Q: The target is a DUF4157 domain-containing protein from Acidobacteriota: MTIPILSDDLISHVSGLVAAYITTQRNRYIHVALPLSINQRTAMAGFFSSQLLDETRLLVLNEERVDNPDFYPMLQRMGFDNLPDQATMAAVTFADCVVSHGYCTDELLFHELVHVEQYRQLGIPKFADLYLRGFLSGGGYFEIPLERNAYALGELYGRNHSRPFSVADEVGRWISEGRF

The starting design is a 72-residue minibinder: MTDEEEFEDLADQIVDFVMTGDDDDDRLRRLLRRLVRVFRRMRRKGTASKQIKTDHEFSLMMVKAELGITVN

Backbone model:
């Protein structure tokens, strides 16, 4: 499989489209999403700030699936054949809005809250740019550095729920070390 | 060839030009002019679907990035 090579200027334009998609989806879902439950906040309190937990909204979709970006067909024409399919993901996070395609376990919630923290530290434009560049580096969804960061922290959480750690500090260190 | 078929063919040619690194910028400009003409015809007829409008905007942006020009 050959990964298409894009100019930096084209990558910048596409990352703007990704940022716009994130914003559009966030605005679509945020008004019907609910605050985290007391049990969810209690389970996550050792890992995320109270401000992050208070601001995060969760929507559990029953039959509806999150739409892919409108520009996917043009990317497919350009030779991208493994674009992340939003409808097949367990959940998708749009800034402060977590949209789950079914029951949201504590493990899944933890993973998506790492993305909320990444968004808080990076902002939507930078998150979109890093996500796109990570995808363009090849290796598929699981090799995207933002996803690897979220999975790595989720694995640490999964080993011992009773050993708290600061996701904000871990994401901050990850960013400062340029590991994207 | 229908307008839809012509639009899709031109979009494919533009993508092929950009992705292969062709350096014939005049050819790329001619392709874009034809794509815009077909798109405007589809708009006048009311046959430009939402997807065609999106692909048109993406194609303009792709050519702008390749040539360094402003397109509206």
């Amino acid at each position: 499989m050959t990964i298409p090579i894009l100019s930096d200027d084209l990558i910048s334009h596409v990352s703007g489209l990704v940022a716009a998609y994130i914003t559009t989806q966030r605005n679509r879902y945020i008004h019907v999403a609910l605050p985290l439950s007391i049990n969810q906040r209690t389970a996550m309190a050792g890992f995320f700030s109270s401000q992050l937990l208070d601001e995060t909204r969760l929507l559990v979709l029953n039959e509806e699936r999150v739409d892919n970006p409108d520009f996917y067909p043009m990317l497919q024409r350009m030779g991208f054949d493994n674009l992340p399919d939003q409808a097949t993901m367990a959940a998708v996070t749009f800034a402060d809005c977590v949209v789950s395609h079914g029951y949201c376990t504590d493990e899944l919630l933890f993973h998506e809250l790492v993305h909320v923290e990444q968004y808080r530290q990076l902002g939507i434009p930078k998150f979109a740019d890093l996500y796109l560049r990570g995808f363009l580096s090849g290796g598929g969804y699981f090799e995207i550095p933002l996803e690897r960061n979220a999975y790595a922290l989720g694995e640490l959480y999964g080993r011992n729920h009773s050993r708290p750690f600061s996701v904000a500090d871990e994401v901050g260190r990850w960013i400062s070390e340029g590991r994207f | 060839m229908t307008d839809e078929e012509e639009f899709e063919d031109l979009a494919d040619q533009i993508v092929d030009f950009v992705m292969t690194g062709d350096d014939d910028d005049d050819r790329l400009r001619r392709l874009l002019r034809r794509l815009v003409r077909v798109f405007r015809r589809m708009r006048r007829k009311g046959t430009a679907s939402k997807q065609i409008k999106t692909d048109h905007e993406f194609s303009l942006m792709m050519v702008k990035a390749e040539l360094g020009i402003t397109v509206n």

How does it sit?

A: All structures and binding outcomes here are computed, not measured. The binder uses two helices. From helix 3, Phe58 settles among the target's Val14, Leu17, Phe71, Met74, Leu75 and Met78, while Gln51 hydrogen-bonds to the backbone of target Asp70. From helix 1, Asp12 forms a salt bridge with target Arg77, and Val15 and Met19 rest against target Met78.

Q: Each mutant builds on the best design so far. What do the binder swaps Asp12→His and Ser59→Glu do?

A: The mutant ranks far lower and cannot be placed reliably on the target. Histidine lacks the negative charge that pairs with target Arg77, and glutamate puts a charge near target Met74. Either could be responsible.

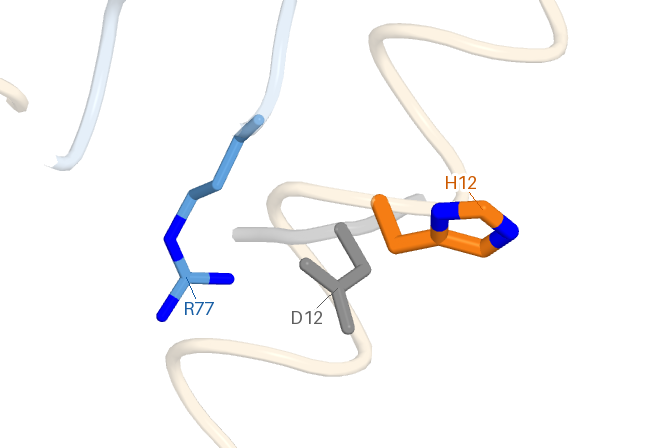
Asp12→His is overlaid on the earlier pose near target Arg77, with the old side chain gray, the new orange and the target blue. The close-ups each come from a single predicted structure, whose polar contacts are dashed; a bond that most other predictions lack is treated as absent in the text.

Q: What about Ala11→Val in helix 1?

A: It is predicted to be helpful and is kept. Alanine only grazes target Arg77, whereas valine lies against both Arg77 and Met74, probably filling spare room.

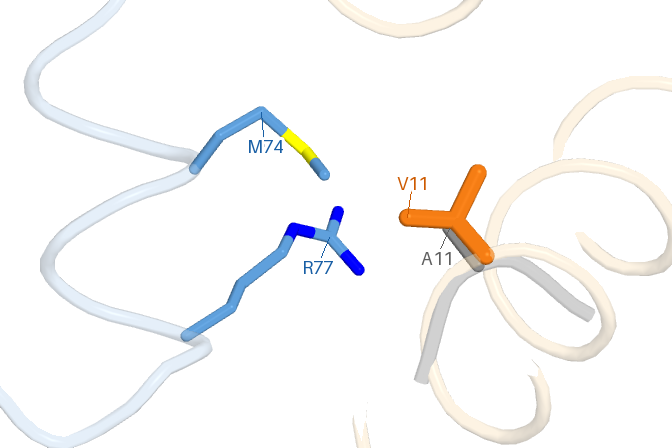
Ala11→Val beside target Met74 and Arg77.

Q: And Lys45→Arg with Met61→Glu?

A: This mutant is far less likely to bind, by the model, and has no dependable pose. Binder Lys45, in helix 2, makes no lasting target contact, but Met61 covers target His13 and Leu17. Losing that cover may matter, though the swaps are not separated.

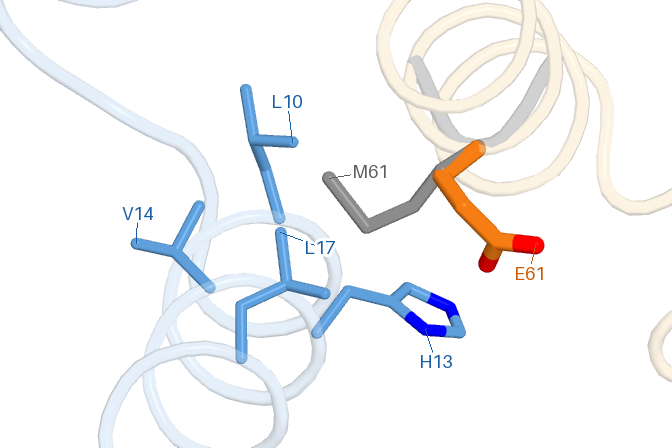
Met61→Glu overlaid on the earlier pose, near target His13 and Leu17.

Q: How does Asp55→Ile in helix 3 fare?

A: It ranks far lower. Both side chains touch target Met74, but binder Gln51 loses its hydrogen bond to target Asp70. Aspartate's charge may suit nearby target Arg77, or the branched replacement may shift the helix.

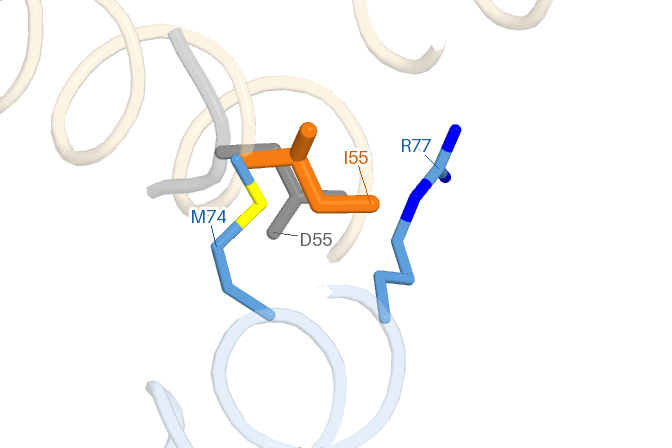
Asp55→Ile with target Met74 and Arg77.

Q: What of Gln51→Arg plus Thr54→Ile?

A: The pair is predicted to be harmful. Binder position 54 still touches target Asp70. Arginine, however, trades the backbone hydrogen bond for contact with target Pro73 and approaches target Arg77, where like charges may repel.

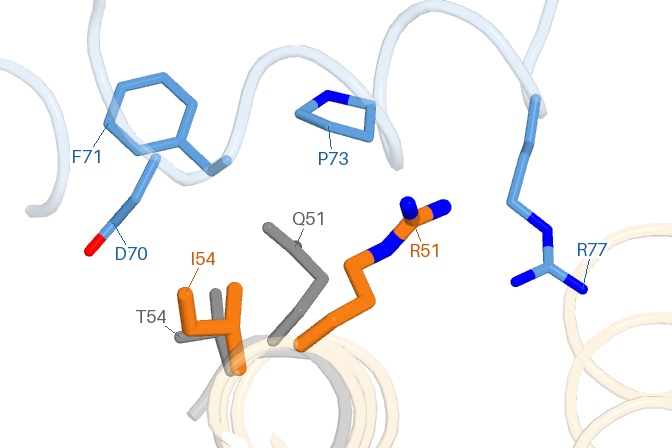
Gln51→Arg and Thr54→Ile near target Asp70, Pro73 and Arg77.

Q: And Asp55→Leu with Phe58→Ile?

A: The mutant ranks far lower. Leucine still meets target Met74, but isoleucine misses target Val14, Phe71 and Met78, suggesting an underfilled pocket. Binder Gln51 also loses its hydrogen bond, and a new one from binder Glu57 to target His13 apparently cannot compensate.

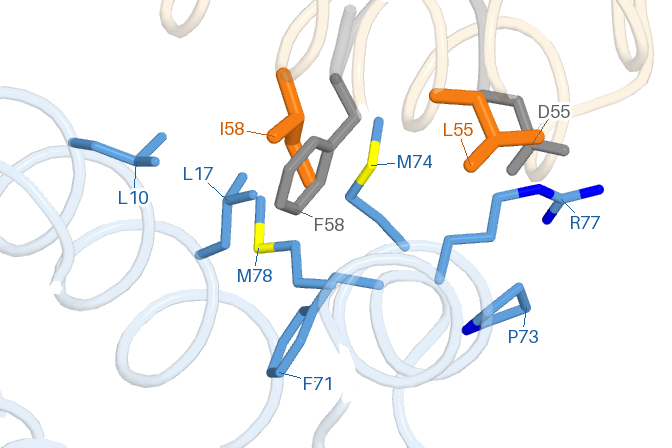
Phe58→Ile and Asp55→Leu among target Leu17, Phe71, Met74 and Met78.

Q: What happens with Met61→Glu, Met62→Leu and Leu67→Arg?

A: Together they rank higher, giving the new best design so far. Glu61 retains target His13, Leu62 retains target Met78, and Arg67 has no stable partner. Some hydrophobic contact goes, but binder Asp55 gains a salt bridge to target Arg77, and binder Glu66 hydrogen-bonds to target Ser7. Those links may explain the gain. No single swap earns the credit, though Glu61 is evidently tolerated in this company.

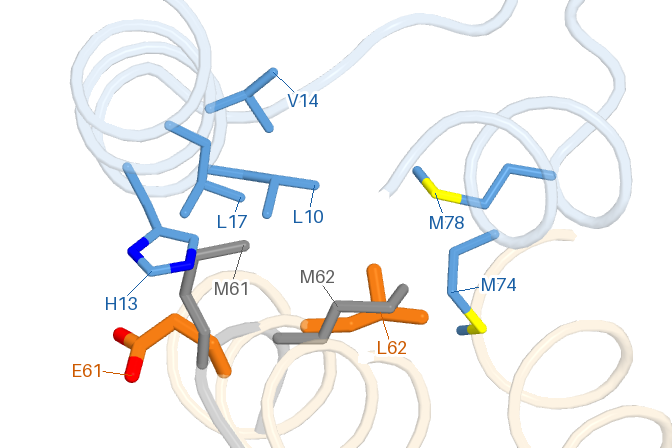
Met62→Leu and Met61→Glu near target Leu10, His13, Leu17 and Met78.

Q: From there, what does Asp55→Val do?

A: It is predicted to be very harmful. Valine touches target Met74 but cannot form the salt bridge to target Arg77, and binder Gln51 again loses its hydrogen bond. Hydrophobic contact alone seems insufficient here.

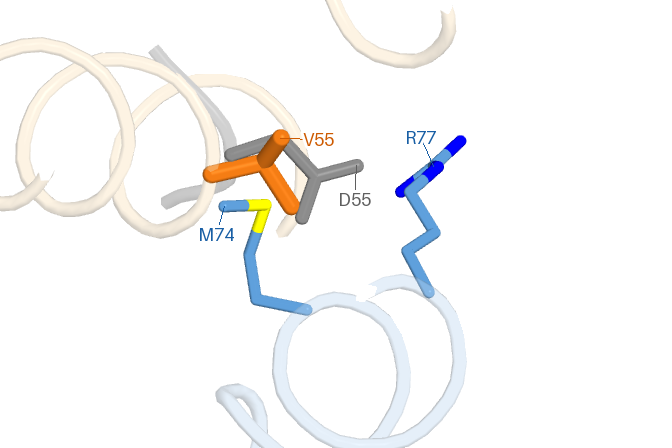
Asp55→Val beside target Met74 and Arg77.

Q: And Ser59→Met?

A: This ranks lower. Methionine presses against target Met74, which serine only brushes, but target Arg77 loses its contact with binder Val15 and its salt bridge with binder Asp55. The added bulk may disturb its neighbours.

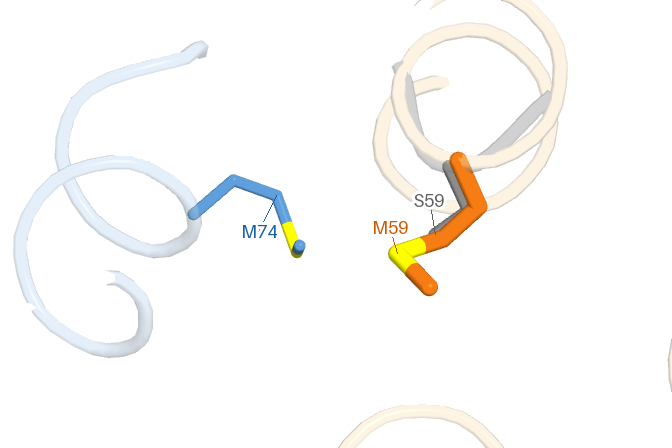
Ser59→Met beside target Met74.

Q: What about Glu66→Ala, late in helix 3?

A: The mutant is less likely to bind, by the model. Glutamate hydrogen-bonds to the side chain and backbone of target Ser7 and touches target Leu10. Alanine, short and nonpolar, does none of this.

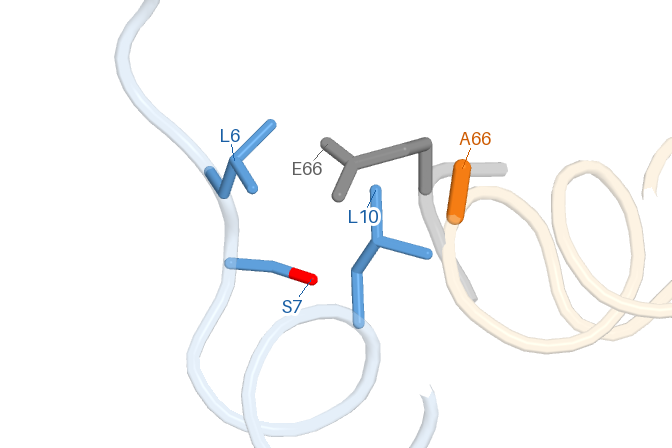
Glu66→Ala near target Leu6, Ser7 and Leu10.

Q: How do Phe17→Ile and Asn72→Asp fare?

A: They are predicted to be helpful together, and both carry forward. Neither binder position, in helix 1 and the terminal loop respectively, consistently touches the target before or after, so contacts do not explain the gain.

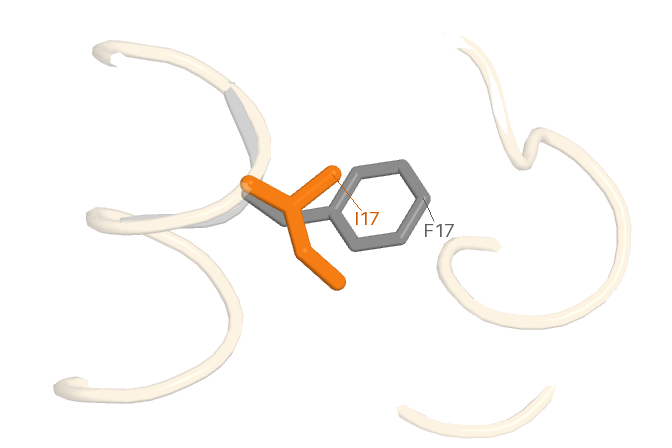
Phe17→Ile, with no target residue close enough to draw.

Q: What about Asp55→Pro, Glu61→Leu and Leu62→Gly?

A: That mutant ranks far lower, with no reliable placement. The replaced residues engage target Met74, Arg77, His13, Leu10 and Met78. Proline and glycine also tend to destabilize helices, so helix 3 itself may suffer.

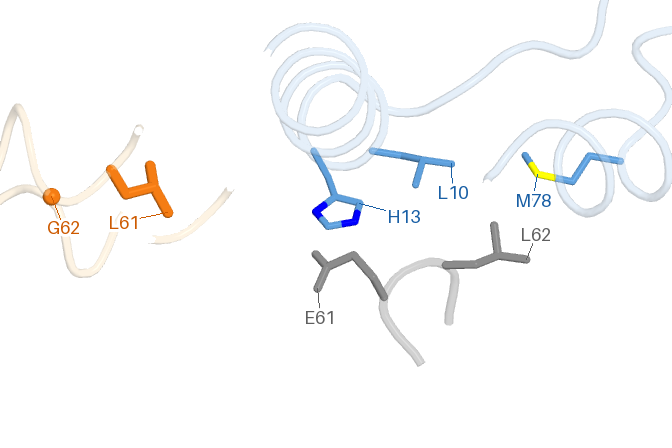
Glu61→Leu and Leu62→Gly overlaid on the earlier pose, near target Leu10, His13 and Met78.

Q: And Lys50→Arg, Phe58→Leu and Glu61→Asn?

A: By the model, binding is far less likely, and the pose is uncertain. Beforehand, Lys50 pairs with target Asp70, Phe58 fills the hydrophobic pocket and Glu61 touches target His13. Losing the ring is a plausible cause, but is not isolated.

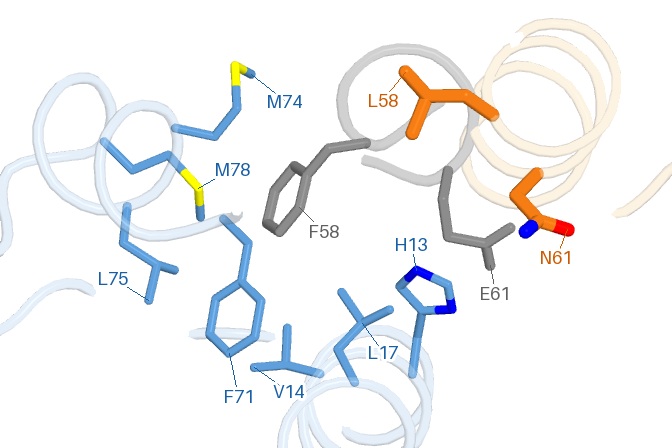
Phe58→Leu and Glu61→Asn overlaid on the earlier pose, near target His13, Phe71 and Met74.

Q: What does Phe58→Asn with Glu61→Met do?

A: The combination is predicted to be very harmful. Of the target's pocket residues, small, polar asparagine reaches only Met74. Methionine keeps target His13 and adds Leu10, so the vacated pocket seems the likelier cause.

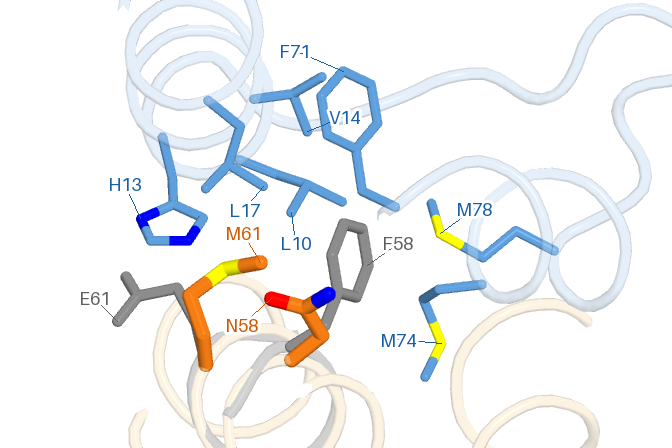
Phe58→Asn and Glu61→Met among target Leu10, His13, Phe71 and Met74.

Q: And Val11→Ala?

A: It ranks lower. Alanine keeps target Arg77 but loses Met74, supporting the idea that valine usefully spans the two.

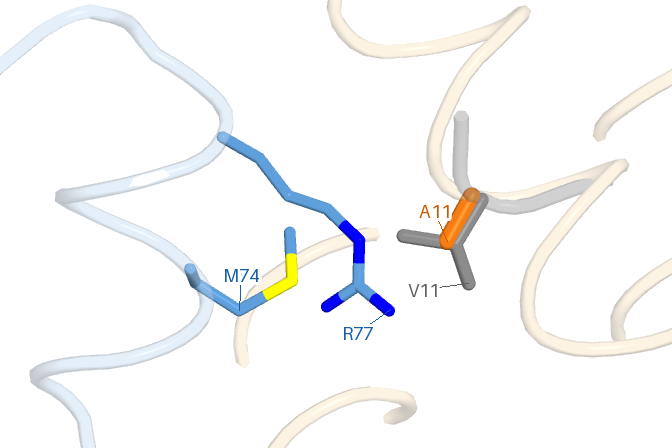
Val11→Ala beside target Met74 and Arg77.

Q: How about Met19→Phe in helix 1?

A: The swap is predicted to be harmful. Phenylalanine keeps target Pro4 and Met78 and adds Leu6, so the contacts offer no clear reason. Flexible methionine may simply fit better.

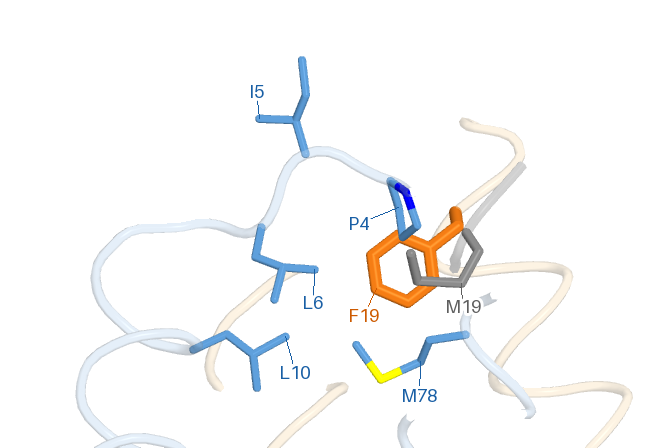
Met19→Phe near target Pro4, Leu6 and Met78.

Q: And Met19→Arg with Glu61→Trp?

A: This mutant ranks far lower. Arginine brings charge to a hydrophobic patch and loses target Pro4. Tryptophan spreads from target His13 onto Asp9 and Leu10, perhaps crowding out binder Ala65, which loses both. Binder Glu66 also loses its bond to the backbone of target Ser7.

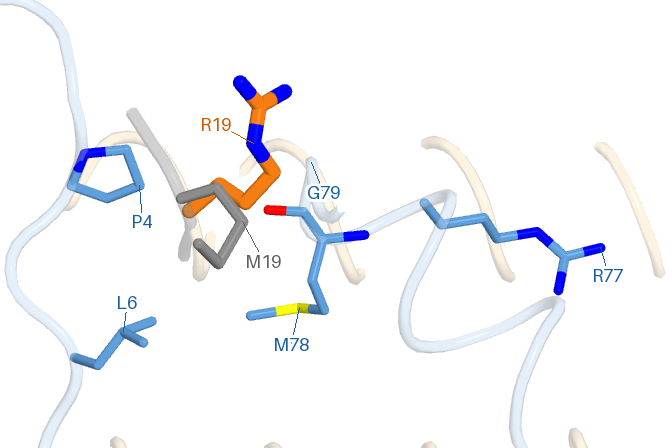
Met19→Arg near target Pro4, Arg77 and Met78.

Q: What of Gln51→Met, Ser59→Val and Ala65→Ser?

A: They make binding far less likely, by the model. Methionine touches target Pro73 but cannot replace glutamine's hydrogen bond. Valine leans on target Met74, serine keeps target Asp9 and Leu10, and binder Leu62 loses target Met78. The cost may be shared.

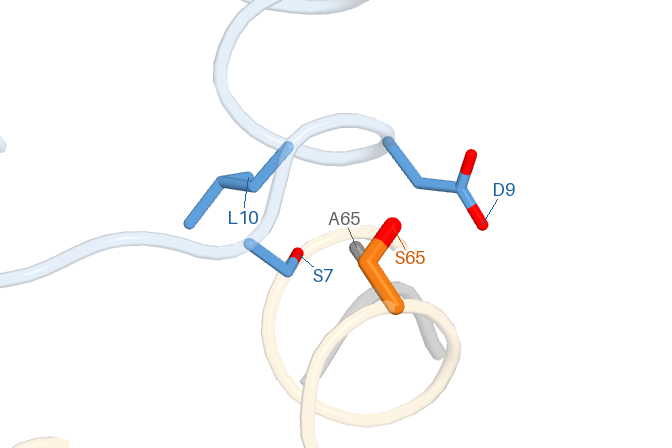
Ala65→Ser near target Ser7, Asp9 and Leu10.

Q: Which design is best overall?

A: The one carrying Ala11→Val, Phe17→Ile, Met61→Glu, Met62→Leu, Leu67→Arg and Asn72→Asp. It ranks far higher than the start, with a confidently predicted interface. Its sequence is: MTDEEEFEDLVDQIVDIVMTGDDDDDRLRRLLRRLVRVFRRMRRKGTASKQIKTDHEFSLELVKAERGITVD

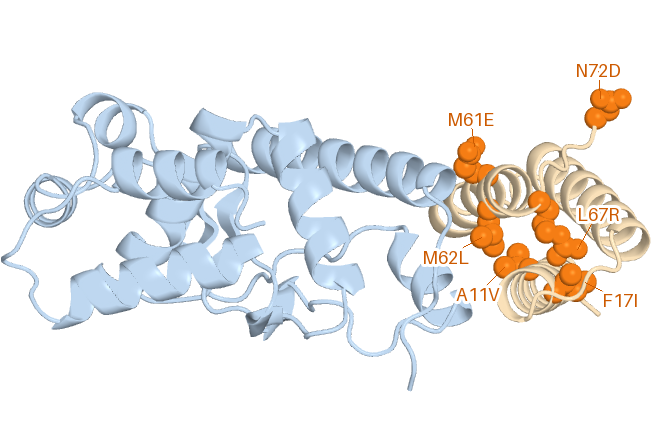
The final complex, with the target pale blue, the binder pale orange and side chains that differ from the start as orange spheres.

Q: What does this target want from a binder?

A: The predictions favor a hydrophobic centre on the binder: aromatic Phe58 in the pocket, with Val11, Val15, Met19 and Leu62 gathered around target Met74 and Met78, and small Ala65 against target Asp9 and Leu10. Around it, they favor matched polar partners. Binder Glu8, Asp12 and Asp55 offer negative charge to target Arg77, binder Lys50 and Gln51 engage the charge and backbone of target Asp70, and binder Glu66 hydrogen-bonds to target Ser7.

They disfavor hydrophobic replacements for binder Asp55, alanine at 11 or 66, and extra bulk at 19 or 59. Combined swaps also suggest avoiding smaller residues at 58, positive charge near target Arg77 and helix breakers in helix 3. Added packing tends not to pay when it costs a salt bridge or hydrogen bond.